The target is the bacterial Fe-S metabolism associated protein SufE: MTAKDKKQALLTELAHFKDAQQRFAYVVEQGRRQEPLKETFKIDAYRVEGCLAKLWLVSEFKEGKCYFHTDSESAIMKGISTVLCNFYSDLTPLEIVSHDPSFLAEVGITQHLTPNRRNGLARVWEKIRDYAQTQLTSVSEPKRKLE

The starting design is a minibinder of 84 residues: SEKMREEIDRLFDKVLKRIIEENDDELSDRFILMVTSHKNQEELLLTLKVFDKLDAKGMRKMLKLFEKDPAKFMEKIKKLVKKQ

The site on SufE includes the stretch from K18 to V28, residues S74 to I76, and a loop running into a helix from Q111 to R117. The binder meets it mainly with its first two helices. All structures here are computer models, and every effect on binding is predicted from them rather than measured. Each mutant is made from, and compared with, the best design so far, called the incumbent.

## Mutant 1

Problem: Binder F12, in helix 1, rests against target A20, Q21 and F24. What does F to Y at position 12 do?

Solution: The predicted effect is negative, so the starting design stays. Y12 keeps only the contact with target A20. The added hydroxyl may be hard to accommodate on this largely nonpolar patch.

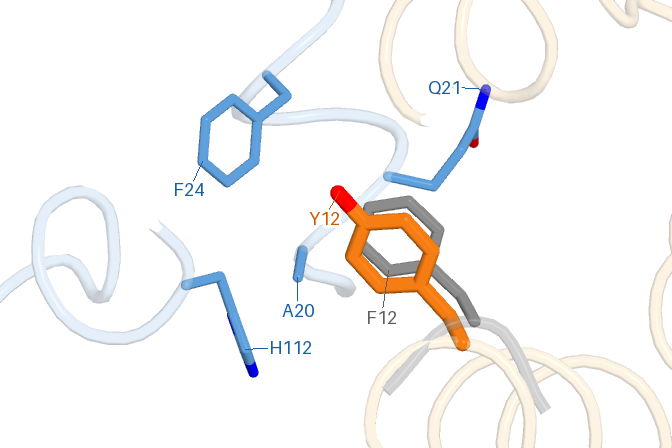
F to Y at position 12 near target A20, Q21, F24 and H112, with the old side chain gray, the new one orange and target residues blue. In every panel, a dashed line is a polar contact in that particular model; the discussion ignores those that don't recur across predictions.

## Mutant 2

Problem: Binder I20, in helix 1, touches target H112, L113 and T114. In helix 2, D29 hydrogen-bonds to target S74, touches I76 and forms a salt bridge with R117, while binder T36 meets target F24 and A25. What follows from I to M at position 20, D to I at 29 and T to E at 36?

Solution: The modelled interface deteriorates sharply, and the mutant is dropped. It cannot be placed reliably on the target. Losing the polar bonds at 29 or putting a charge beside target F24 could be responsible, but the mutations are not separated.

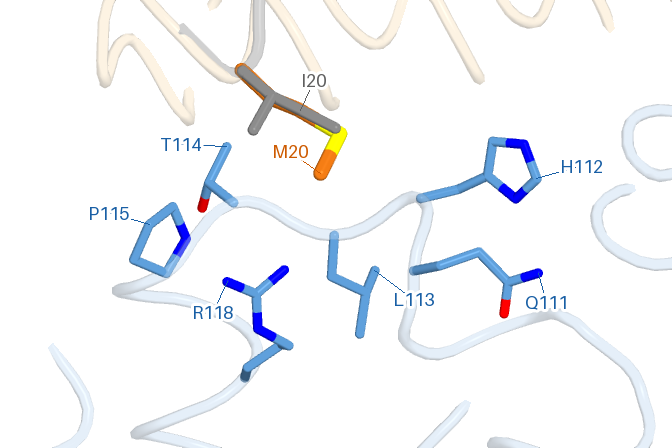
I to M at position 20, overlaid on the earlier pose near target H112, L113 and T114.

## Mutant 3

Problem: Binder L16, in helix 1, lies against target H112. How does L to I at position 16 fare?

Solution: Predicted binding is stronger, and this becomes the incumbent. I16 still touches target H112, binder F12 trades target Q21 for H112, and binder L44 reaches target Q21. Moving the side chain's branch closer to the backbone may let its neighbours settle more favorably.

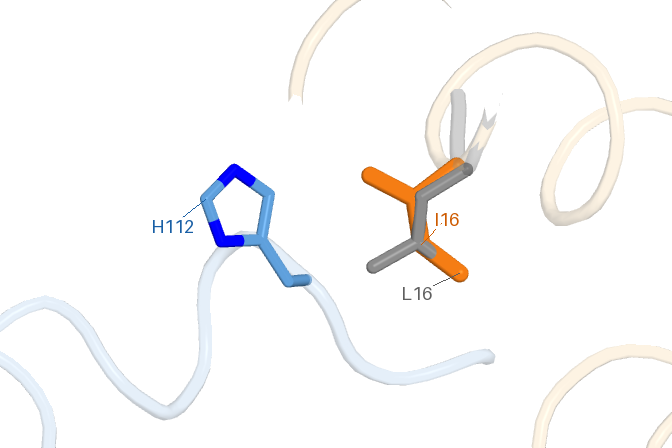
L to I at position 16, beside target H112.

## Mutant 4

Problem: Binder F12 now contacts target A20, F24 and H112. What is the effect of F to L at position 12?

Solution: The mutation is expected to hurt, so F12 stays. L12 touches target A20 and F24 but loses H112. New contacts elsewhere, including binder I16 with target F24, apparently cannot make up for the broad aromatic ring.

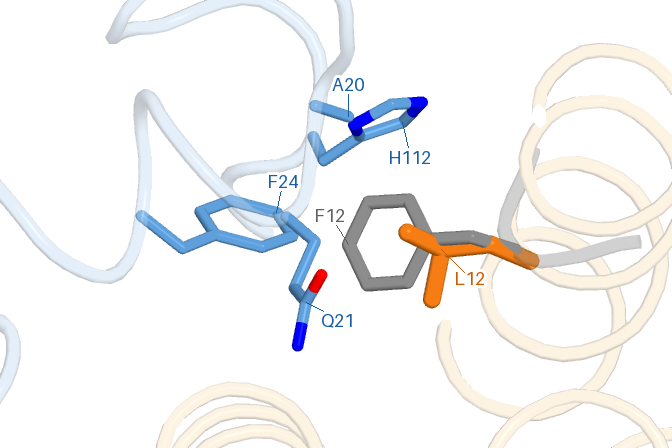
F to L at position 12, among target A20, Q21, F24 and H112.

## Mutant 5

Problem: Binder L44, in helix 3, touches target Q21. What comes of L to M at position 44?

Solution: Predicted binding is about the same, and the incumbent stands. M44 still meets target Q21, suggesting that either nonpolar side chain serves. Binder R5 gains a salt bridge to target D19, while binder F12 shifts from target H112 to Q21.

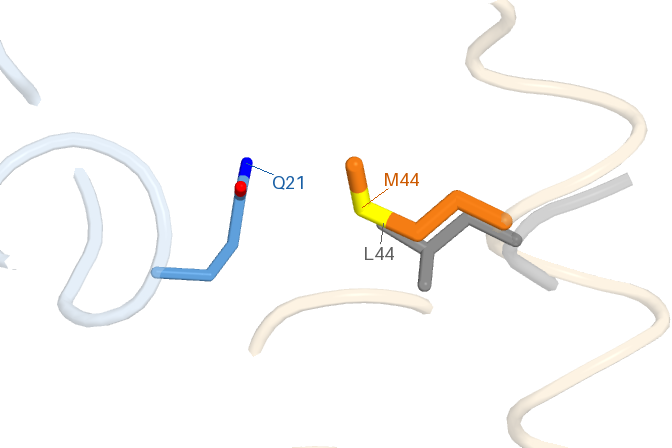
L to M at position 44, next to target Q21.

## Mutant 6

Problem: Binder D25, in helix 2, hydrogen-bonds to target T114 and N116 and leans on R117. How does D to E at position 25 affect the design?

Solution: This is expected to be a weaker binder and is set aside. E25 reaches target L52 and keeps the hydrogen bond to N116, but loses the one to T114. The extra carbon probably carries the acid group past its best position.

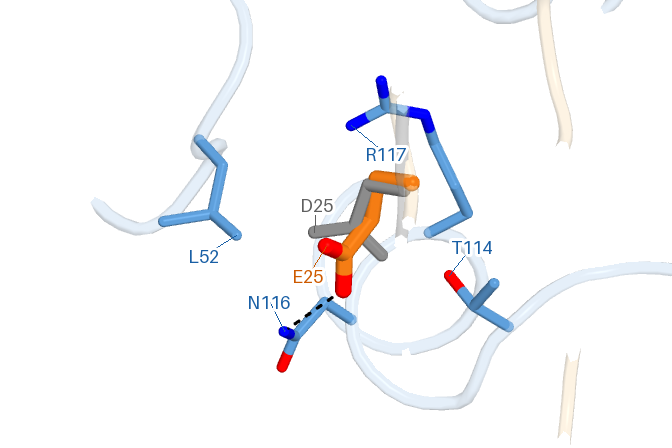
D to E at position 25, with target L52, T114, N116 and R117.

## Mutant 7

Problem: In binder helix 1, I8 grazes target Q21, D9 sits by target D19 and hydrogen-bonds to the A20 backbone, and F12 covers target A20, F24 and H112. What happens with I to L at position 8, D to A at 9 and F to E at 12?

Solution: Predicted binding is much weaker, and none is kept. L8 has no lasting contact, A9 loses the hydrogen bond, and E12 touches target Q21 with its charge near D19. Lost aromatic packing and repulsion between acids are plausible causes, though the blame cannot be divided.

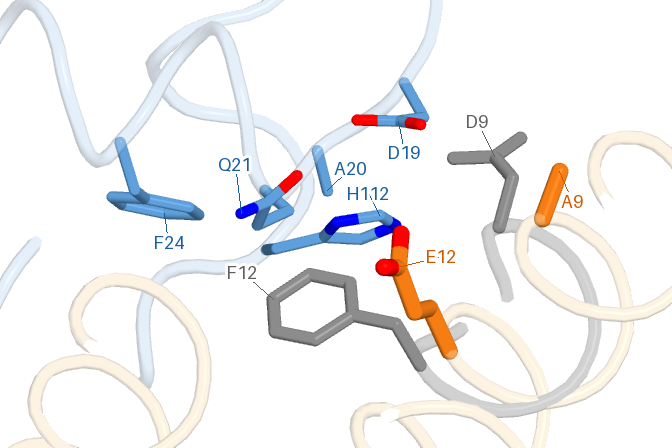
F to E at position 12 and D to A at 9, near target D19, A20, Q21, F24 and H112.

## Mutant 8

Problem: Binder R5 touches target K18, binder S28 brushes target H112 and T114, and binder L44 meets target Q21. What about R to P at position 5, S to P at 28 and L to N at 44?

Solution: The predicted effect is strongly negative, leaving the incumbent in place. No dependable bound arrangement emerges. Proline lacks the backbone hydrogen that helices use for bonding, so helices 1 and 2 may be distorted, although N44 could also contribute.

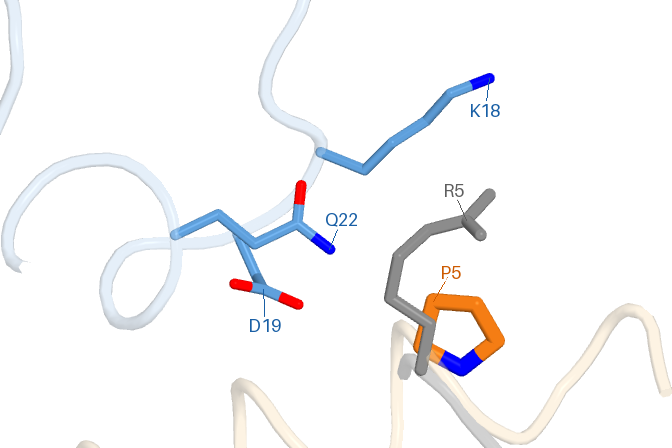
R to P at position 5, near target K18, D19 and Q22.

## Mutant 9

Problem: Binder D29 engages target S74, I76 and R117, binder T36 lies on target F24 and A25, and binder Q41, in helix 3, skims target Q22. What results from D to I at position 29, T to L at 36 and Q to Y at 41?

Solution: The combination is expected to hurt greatly and is discarded. Its placement is too uncertain to read contacts from. It shares I29 with mutant 2, which casts suspicion on that mutation without isolating it.

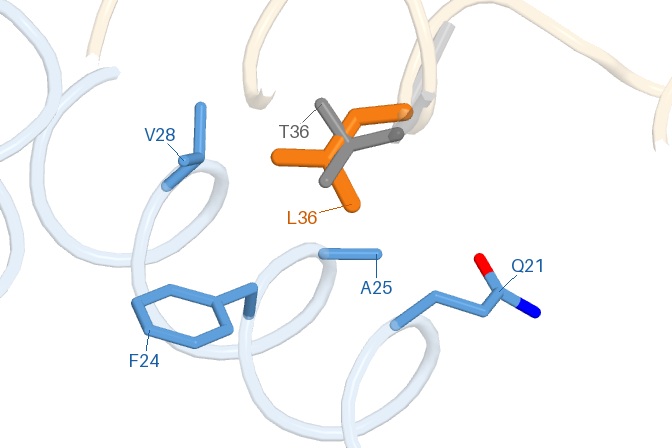
T to L at position 36, overlaid on the earlier pose near target Q21, F24, A25 and V28.

## Mutant 10

Problem: Binder I32, in helix 2, nestles against target F24 and I76. What does I to L at position 32 bring?

Solution: The predicted effect is roughly neutral, so I32 remains. L32 reaches the same target residues, as seems reasonable for a nonpolar side chain of equal size. The binder's V35 backbone gains a hydrogen bond to target Q21, while binder F12 loses target F24.

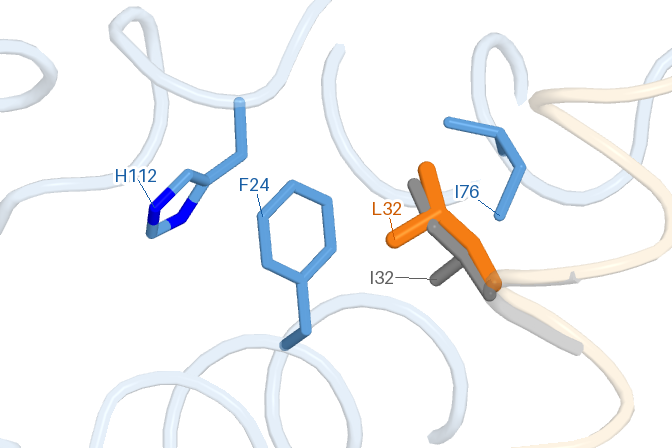
I to L at position 32, with target F24, I76 and H112.

## Mutant 11

Problem: Binder T36, in helix 2, lies on target F24 and A25. How does T to V at position 36 turn out?

Solution: The modelled interface improves, giving a new incumbent. V36 keeps both contacts, the backbones of binder V35 and H38 hydrogen-bond to target Q21, and binder D25 gains a salt bridge to target R117. Valine has threonine's shape with a methyl in place of the hydroxyl, which probably suits this nonpolar surface.

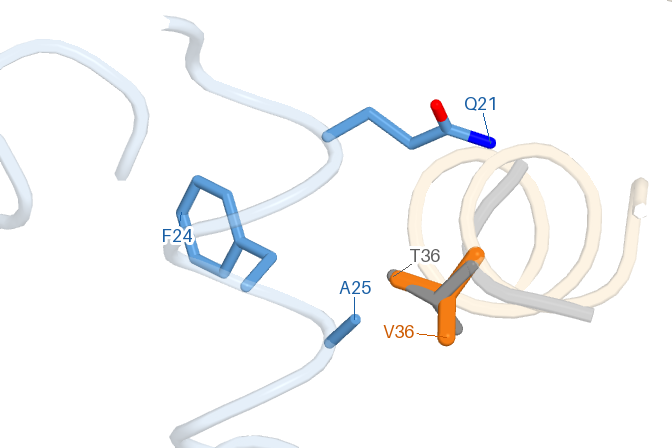
T to V at position 36, beside target Q21, F24 and A25.

## Mutant 12

Problem: Binder K72, in helix 5, has no lasting contact with the target. What does K to A at position 72 do?

Solution: Predicted binding is essentially unchanged, and the mutation is not adopted. A72 makes no stable contact either, so this position probably matters little to the interface.

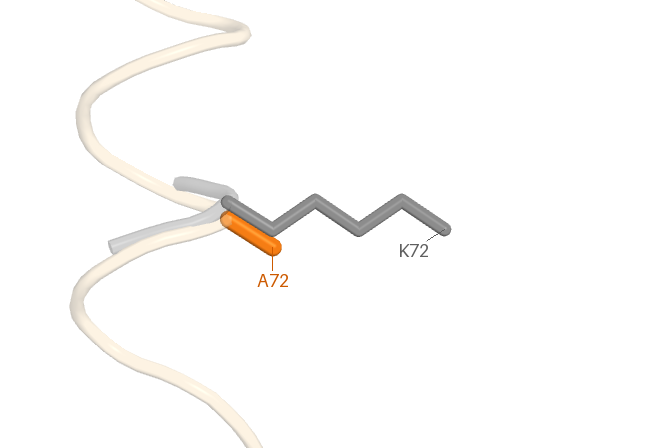
K to A at position 72, with no target residue near enough to draw.

## Mutant 13

Problem: Binder M4 and I8, in helix 1, and Q84, at the chain's end, make no consistent target contact in the incumbent. What follows from M to V at position 4, I to A at 8 and Q to M at 84?

Solution: This is expected to be a stronger binder, and all three are carried forward. None of the new residues holds a target contact. Binder Q41 gains a hydrogen bond to target Q21, and the charge of binder D9 no longer sits close to that of target D19. The benefit may be indirect, and no single mutation can be credited.

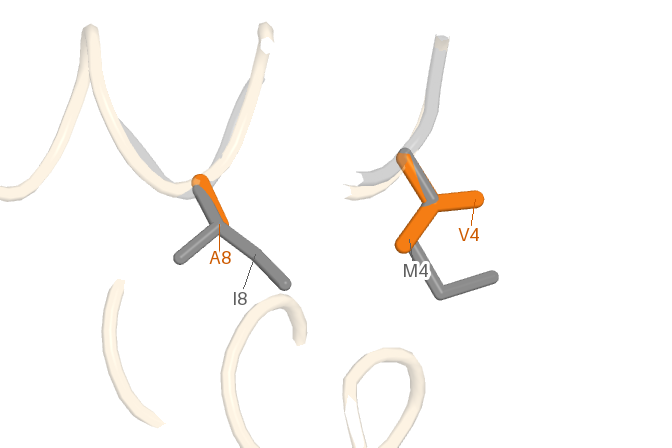
M to V at position 4 and I to A at 8, with no target residue near enough to draw.

## Mutant 14

Problem: Binder D25 now hydrogen-bonds to target T114 and N116 and forms a salt bridge with R117. What is the effect of D to N at position 25?

Solution: The modelled interface is about as good as before, and D25 stays. N25 loses the salt bridge and the hydrogen bond to target N116 but keeps the one to T114. Together with mutant 6, this suggests that length matters more here than charge.

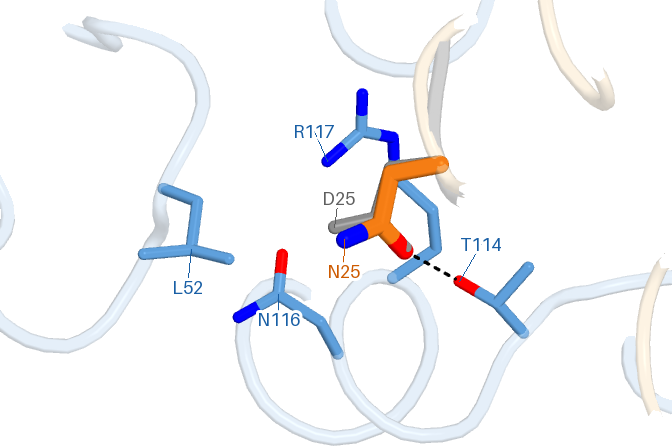
D to N at position 25, with target L52, T114, N116 and R117.

## Mutant 15

Problem: Binder I32 sits against target F24 and I76. How does I to Y at position 32 fare?

Solution: Predicted binding is far weaker, and the incumbent holds. Y32 keeps both contacts and adds a hydrogen bond to the target's H112 backbone, but binder F12 loses target F24 and binder L33 loses target I76. The bulky ring probably crowds its neighbours out of place.

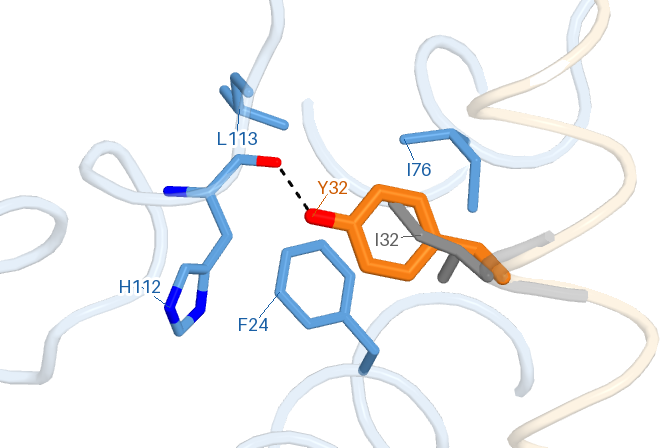
I to Y at position 32, among target F24, I76, H112 and L113.

## Mutant 16

Problem: Binder D29 hydrogen-bonds to target S74, touches I76 and pairs with the charge of R117. What comes of D to Y at position 29?

Solution: The predicted effect is heavily negative, so D29 is retained. The model finds no convincing way to seat the mutant, as with both mutants carrying I29. A small acidic side chain seems to be needed between target S74 and R117.

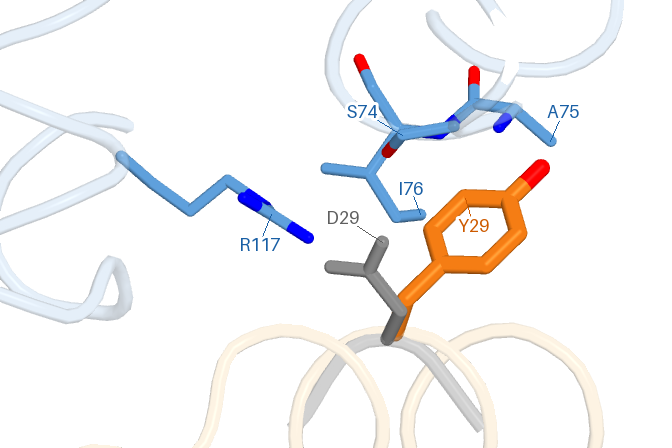
D to Y at position 29, overlaid on the earlier pose near target S74, A75, I76 and R117.

## What this target wants

The best design overall is mutant 13: SEKVREEADRLFDKVIKRIIEENDDELSDRFILMVVSHKNQEELLLTLKVFDKLDAKGMRKMLKLFEKDPAKFMEKIKKLVKKM

It carries M to V at position 4, I to A at 8, L to I at 16, T to V at 36 and Q to M at 84. Its interface is modelled with confidence, and predicted binding is far stronger than at the start.

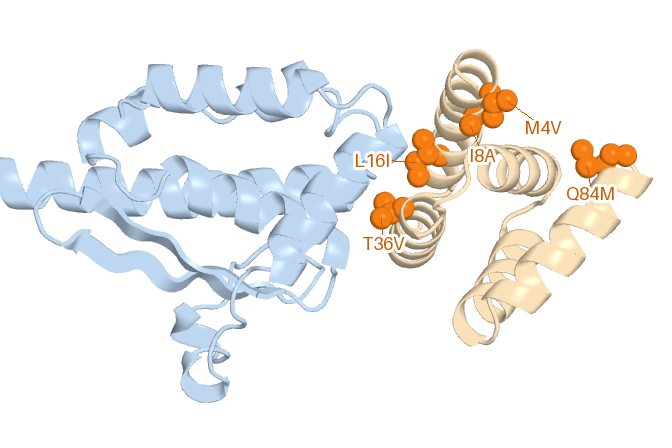
The final complex, with the target pale blue, the binder pale orange and side chains that differ from the start as orange spheres.

The predictions favor a closely fitted nonpolar centre around target F24, I76 and H112. On the binder, that means phenylalanine at 12, isoleucine at 16, isoleucine or leucine at 32, and valine at 36. Binder I20 and L33 extend this surface, though neither is tested alone.

Around the centre, they favor short polar side chains: aspartate at 29 for target S74 and R117, and aspartate or asparagine at 25 for target T114. In the final model, binder R5 pairs with target D19, and binder D9 and D13 hydrogen-bond to the target's A20 backbone and H112, respectively. Target Q21 is held by binder V35, H38, Q41 and L44, with methionine also tolerated at 44.

The predictions argue against tyrosine or leucine at 12, a longer acid at 25, replacing the aspartate at 29, and a bulky ring at 32. Helix prolines and acids facing target F24 also look unfavorable, although that evidence comes only from combined mutations.